Mutating a minibinder against a Halanaerobium DUF302 protein

The surface this binder covers is a patchwork of helix, strand and loop on a DUF302 domain-containing protein from Halanaerobium. Hydrophobic side chains and stretches of backbone lie there among charged residues. The binder is a small helical protein of 63 residues. All the structures and changes in binding described here come from prediction, with nothing measured.

Target sequence: MSKYGIQKSVELSYQDAVSKVKSELKEEGFGVLAEIDMKKTFKEKLDKDMNNYLILEACNPAFAFEGIGEESELGLLLPCNVIIFENDKQEIKVAAIDPEKALGMSENKKVNEIAQEIKSRLERVIESI

Starting binder sequence: GPEEVLSYLFKDTDKAIRLLKEEAGEDNEELQRIAAIPDPKEKALAAIDFINHYYYDYFFPNQ

A model of the two together, with the target as the first chain:
């Protein structure tokens, strides 16, 4: 467990972990709206080297549509970030946001239920890698 | 289309399912199974899974 979400070390290469995360997201109804390659970004913008680090902005359209319809500001927490990165020990890690932690307790019962369902799906994604 | 289906999904799940049957076929076995689910929350979640699969390329072109 991590402070922000659900985390796991994996026995895959970085490239294979990225591919597996994307396929498992698809199985749970998420597509990837954006990818942010932080290693490439820091090399290009700052001329600094770092280990592999990818941010995927994952979206389940039905839950996103319903959630934003219930609370317009949920766009501050959506789409869900899923990351694949290499730590200083060269271990490959995958992690997903815990939307219940990010949301906190909303007064809107529907929003809390949506967050719990998204969390369950992201837990299954991480567990399957 | 997926816009109309989603507008009813949580408000009137049976209507969303009827719209899906008009598009995917009245004889679609998975939609028949989903329509028969008695619990409204379970039915809506099953419909979400069908929608994500059926409209995946519409939602995420080029993936």
């Amino acid at each position: 467990m991590s402070k922000y979400g659900i985390q796991k070390s994996v026995e895959l290469s970085y490239q294979d972990a990225v591919s597996k995360v994307k396929s498992e997201l698809k199985e749970e109804g998420f597509g990837v709206l954006a990818e942010i390659d932080m290693k490439k970004t820091f090399k290009e913008k700052l001329d600094k080297d770092m280990n592999n680090y990818l941010i995927l902005e994952a979206c389940n359209p039905a839950f996103a549509f319903e959630g934003i319809g219930e609370e317009s500001e949920l766009g501050l927490l959506l789409p869900c970030n899923v990351i694949i990165f290499e730590n200083d020990k060269q271990e490959i890690k995958v992690a997903a946001i815990d939307p219940e932690k990010a949301l906190g307790m909303s007064e809107n019962k529907k929003v809390n239920e949506i967050a719990q369902e998204i969390k369950s799906r992201l837990e299954r994604v991480i567990e399957s890698i | 289309g997926p816009e109309e289906v989603l507008s009813y999904l949580f408000k009137d799940t049976d209507k969303a399912i009827r719209l899906l049957k008009e598009e995917a076929g009245e004889d679609n076995e998975e939609l028949q199974r989903i329509a028969a689910i008695p619990d409204p929350k379970e039915k809506a979640l099953a419909a979400i899974d069908f929608i994500n699969h059926y409209y995946y390329d519409y939602f995420f072109p080029n993936q």

Mutations are always in the binder, and each mutant is compared with its parent, the best design so far. The first parent is the starting design, which the model cannot place on the target with confidence.

The first mutant carries L45I. Put simply, the binder is predicted to stick about as tightly as before. This position in its fourth helix keeps a hydrophobic side chain of the same size, now branched nearer the backbone. The pose remains uncertain, and the parent stays.

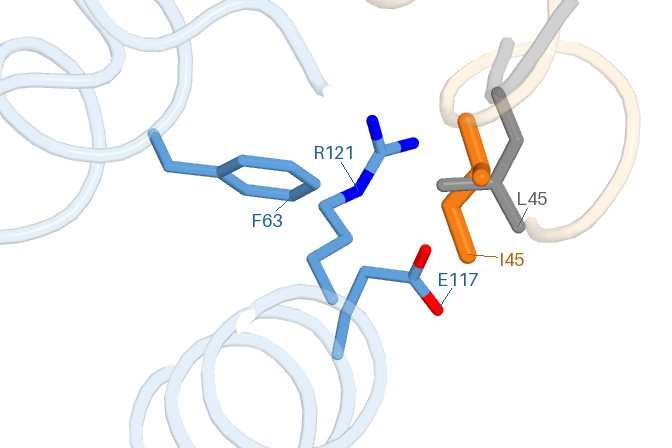
L45I beside target F63, E117 and R121, with the old side chain in gray, the new one in orange and target residues in blue. Dashes in these pictures mark polar contacts in a single prediction; the discussion ignores those that don't recur across predictions.

Together, L6M, F59Y and F60E weaken predicted binding. They put a more flexible side chain in the first helix, a hydroxyl on a ring in the fourth, and a charge in place of a ring in the tail. With no reliable pose and three changes at once, none can be singled out.

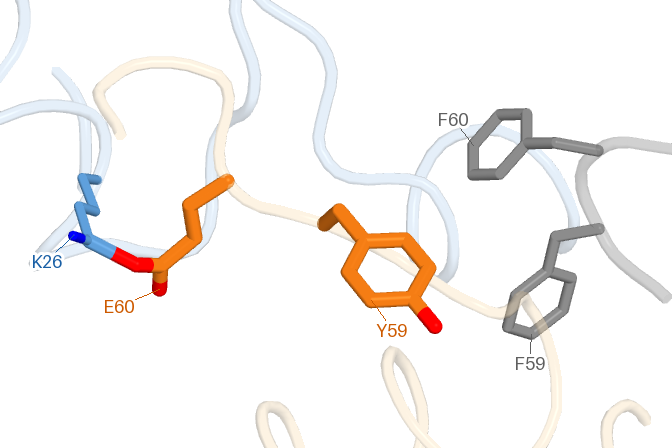
F60E and F59Y near target K26, with the old binder laid onto the new pose.

For Y56E, the predicted direction of binding is downward. An aromatic residue in the fourth helix becomes a smaller, negatively charged one. Neither version settles on the target, so contacts offer no explanation.

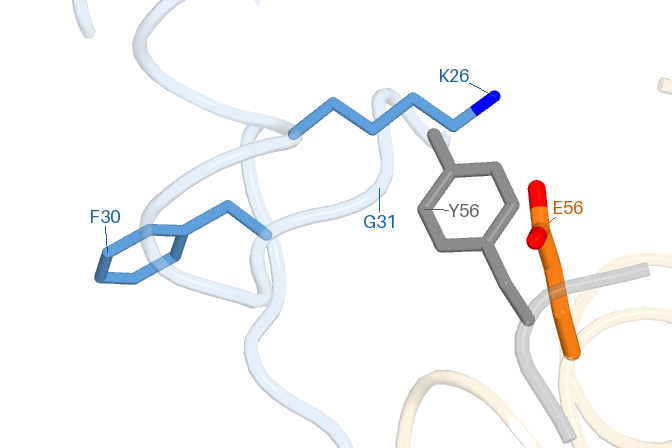
Y56E with target K26, F30 and G31.

By the model's reckoning, the F60L mutant is a weaker binder than the parent. Its placement is still unclear, but since leucine is also hydrophobic, the tail may need something more, such as the size or flatness of a ring.

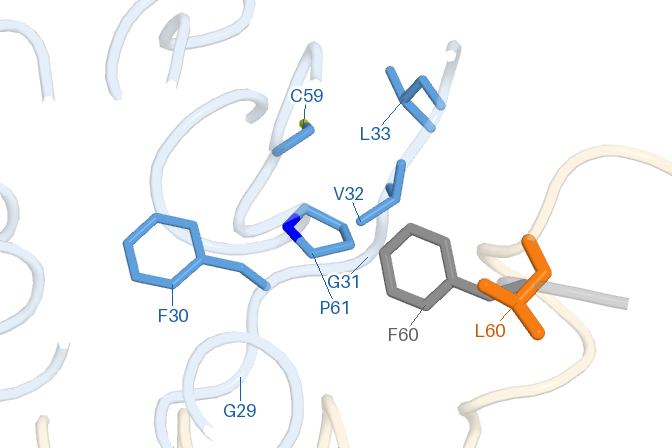
F60L with target G31, V32, L33 and P61.

With I48L, F59L and F60L, predicted binding goes down, again without a dependable pose. The fourth helix and tail stay hydrophobic but lose two rings. F60L is unfavorable alone, so this says little about the other two mutations.

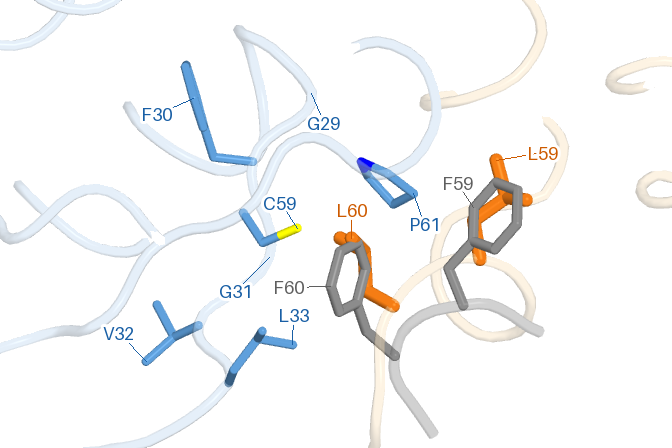
F60L and F59L with target G31, V32, L33 and P61.

F59V makes the binder stick less tightly in the prediction. No contacts can be trusted here, though valine offers less surface than phenylalanine and is less at home in a helix.

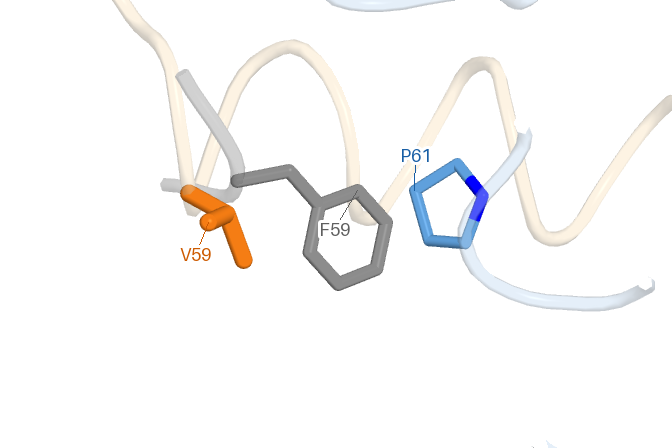
F59V beside target P61.

F59A weakens predicted binding and also leaves the pose unresolved. Alanine suits helices well, so lost bulk is a likelier common cause for these two mutants than helix preference.

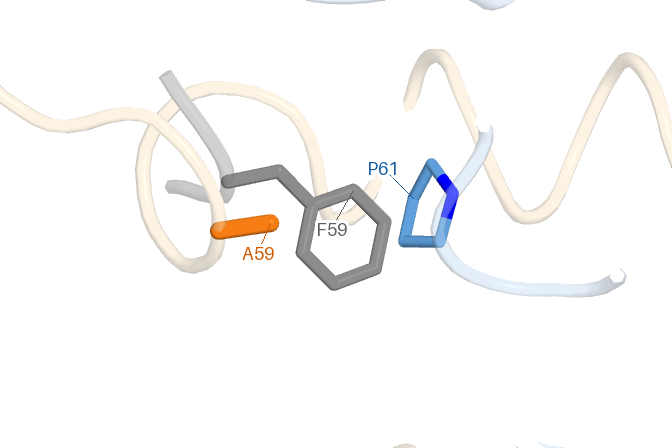
F59A beside target P61.

For F60A, computed binding moves downward, with the placement still in doubt. Only a methyl group remains where the ring was. Taken with F60L, this suggests that a smaller aliphatic side chain cannot stand in for phenylalanine here.

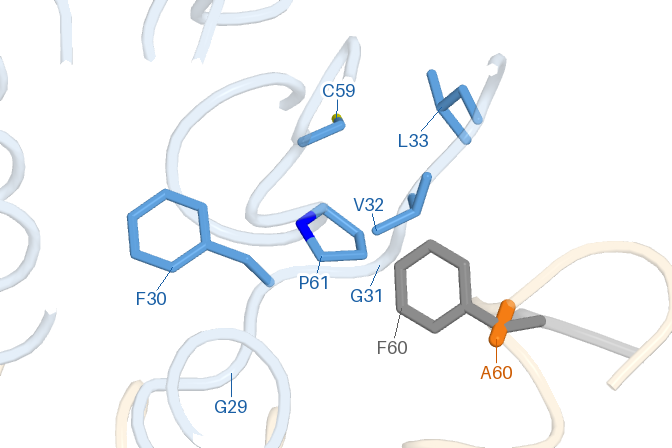
F60A with target G31, V32, L33 and P61.

The model rates the Y56L mutant a weaker binder than the parent and finds no firm pose for it. Both a charged and a hydrophobic replacement have now fared worse, which hints that the tyrosine ring or its hydroxyl matters.

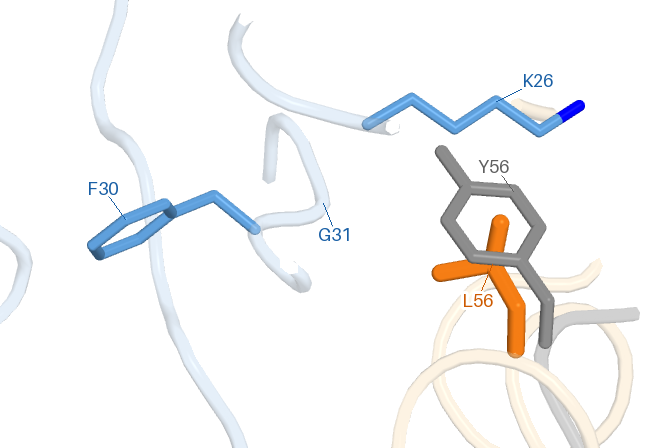
Y56L with target K26, F30 and G31.

With N52F, predicted binding goes up sharply, and a confident pose appears. The new ring on the fourth helix lies against target K26, G29, F30 and G31. Glycines have no side chain, so they leave backbone exposed for a flat ring to cover, while lysine offers a hydrocarbon stem. Phenylalanine plausibly fits this patch much better than small, polar asparagine. This mutant becomes the parent.

The pose also helps in reading earlier mutants. Binder Y56 rests on target K26, and binder F60 on target G31, V32, L33 and P61. If the starting design tends toward the same arrangement, replacing those rings would have removed useful packing.

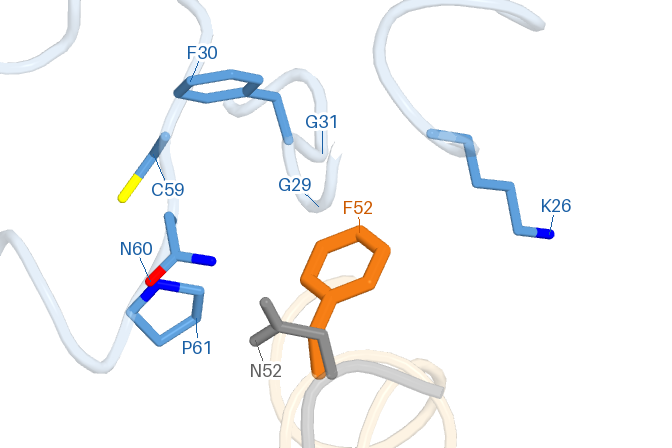
N52F with target K26, G29, F30, G31 and P61.

Next, L6I makes the binder stick far less tightly in the model. In the parent, L6 of the first helix sits against target A62 and F65, while the mutant has no trustworthy pose. Isoleucine is as large and as hydrophobic as leucine, and the contacts do not explain so steep a drop. The parent stays.

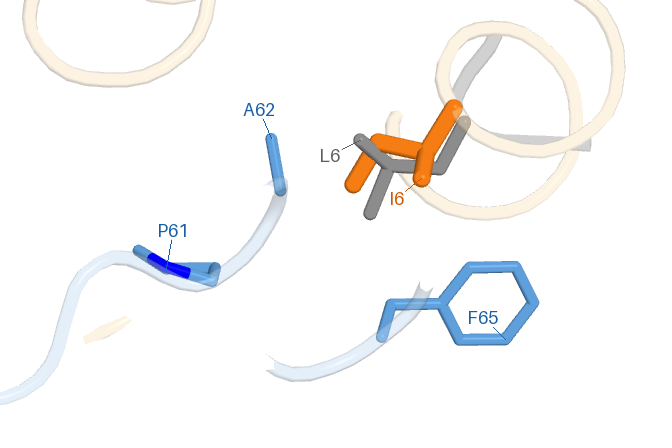
L6I with target P61, A62 and F65, with the mutant laid onto the parent's pose.

The combination of F10Y, Y56W and Q63V greatly weakens predicted binding. In the parent, binder F10 touches target E66, binder Y56 covers target K26, and binder Q63 lies against target V32 and hydrogen-bonds to its backbone. The mutant's placement becomes uncertain. Larger aromatics may crowd their sites, and valine's side chain cannot form a hydrogen bond, but these effects cannot be separated.

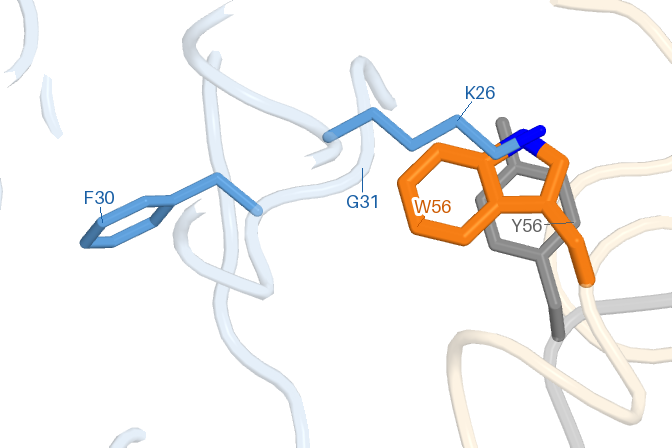
Y56W with target K26, F30 and G31.

For S7G, L45I and D49N, the predicted direction is steeply downward. Before mutation, binder S7 only grazes target F65, binder L45 meets target F63 and E117, and binder D49 forms a salt bridge with target R121. Afterward there is no reliable pose. Asparagine removes the charge behind that bridge, and glycine may loosen the first helix. L45I was neutral earlier, but in a parent with no settled pose, so it remains a suspect too.

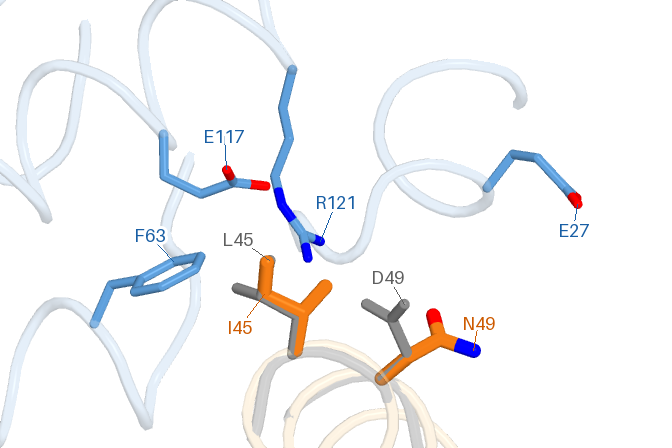
L45I and D49N with target E27, F63, E117 and R121, with the mutant laid onto the parent's pose.

By the model's reckoning, the mutant with A44R and I51F is a stronger binder than the parent. Both positions lie in the fourth helix, and neither touches the target consistently, before or after. Elsewhere, binder F10 gains a contact with target F63. The pair may adjust how the binder's helices sit together, though that is an inference and neither mutation is tested alone. Both are carried forward.

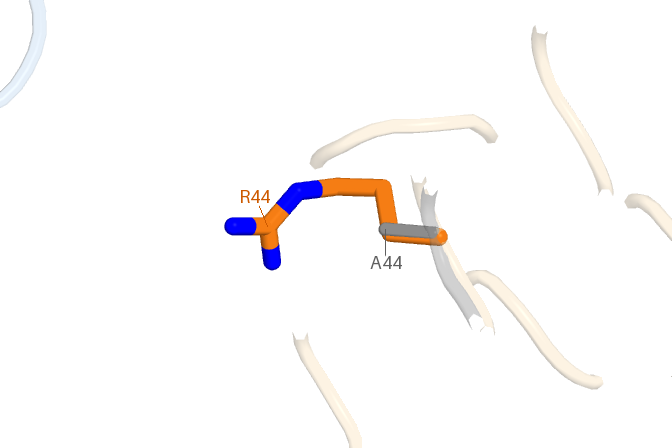
A44R, with no target residue close enough to be drawn.

With L45K, Y56K and F60W, predicted binding goes down a long way. The parent's contacts from L45 to target F63 and E117, from Y56 to target K26, and from F60 to the target strand and P61 give way to an uncertain pose. One lysine would bring charge against a hydrophobic ring, the other would face a like charge, and tryptophan may be too large. Any of these could contribute.

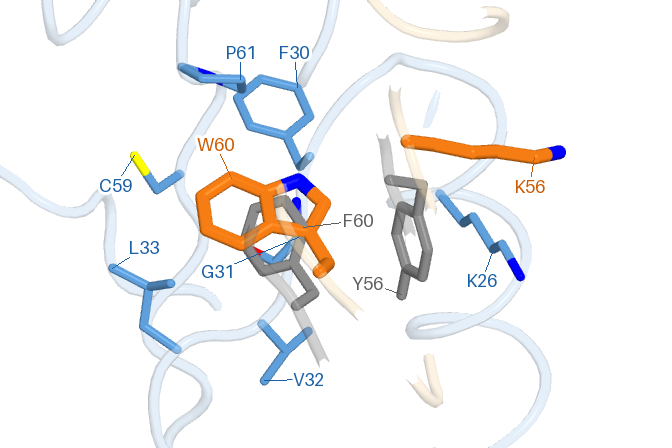
F60W and Y56K with target K26, G31, V32, L33 and P61.

Put simply, L6I, E23D and N28D together are predicted to make the binder stick more tightly. I6 meets target A62 and F65 just as leucine did. Binder position 23, in the second helix, and position 28, in a loop, make no lasting target contact in either form, so the contacts leave the gain unexplained. L6I did very badly alone in an earlier parent, which suggests that its effect depends on the rest of the sequence. All three mutations enter the parent.

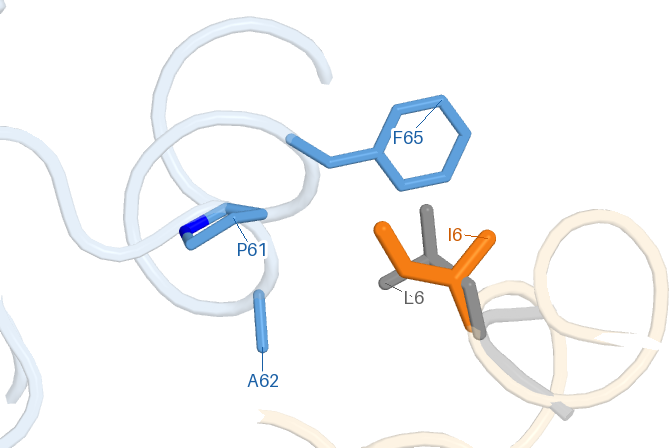
L6I with target P61, A62 and F65.

F10L, L45F and F60Y greatly weaken predicted binding. Binder L10 keeps target E66 and picks up A62, but loses the contacts that phenylalanine made with F63 and I114. Binder F45 retains target F63 and E117 and adds E113. Binder Y60 stays on target G31, V32 and L33 and gains a hydrogen bond to the backbone of C59, but leaves P61. Binder Q63 also stops packing against target V32. The new contacts apparently fail to repay the lost hydrophobic packing, though no single mutation can be blamed. The parent stays.

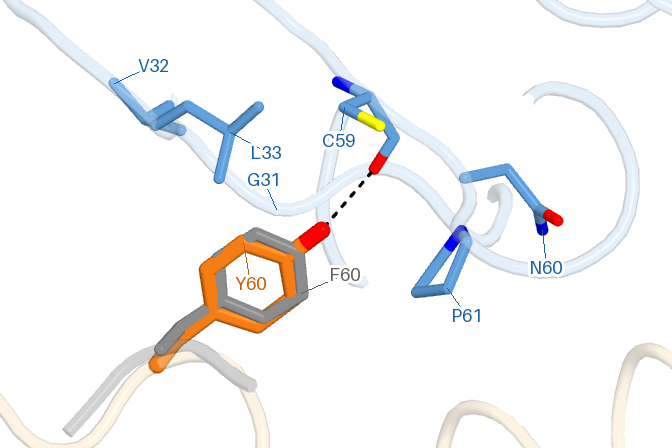
F60Y with target G31, V32, L33, C59 and P61.

The best design therefore carries L6I, E23D, N28D, A44R, I51F and N52F. It has a confident modelled interface and is predicted to bind far better than the start.

Final binder sequence: GPEEVISYLFKDTDKAIRLLKEDAGEDDEELQRIAAIPDPKEKRLAAIDFFFHYYYDYFFPNQ

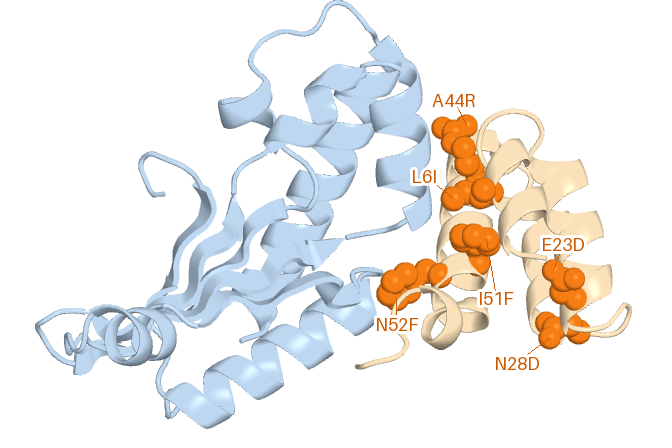
The whole final complex, with the target in pale blue, the binder in pale orange and side chains that differ from the start as orange spheres.

The predictions favor a cluster of aromatic binder residues over the target's exposed backbone and neighboring proline. The clearest case is F52, covering target K26, G29, F30, G31 and P61. Around it, they favor Y56 against target K26, F59 against P61, and F60 across G31, V32, L33 and P61.

On the target's helices, the favored design places hydrophobic side chains: I6 on target A62 and F65, F10 on F63, E66 and I114, L45 on F63 and E117, and I48 on A62 and F63. Two polar links complete it, from binder D49 to target R121 and from binder Q63 to the backbone of target V32. The evidence for keeping residues 10, 45, 48, 49 and 63 rests on the modelled contacts and on combined mutants, so it is less direct.

The predictions most clearly disfavor giving up the rings at binder positions 56, 59 and 60. Mutants that enlarge the interface rings, put lysine at 45 and 56, or remove the charge at 49 also fare poorly, though always alongside other changes. Even a conservative swap, as at position 6, needs checking in the sequence that will carry it.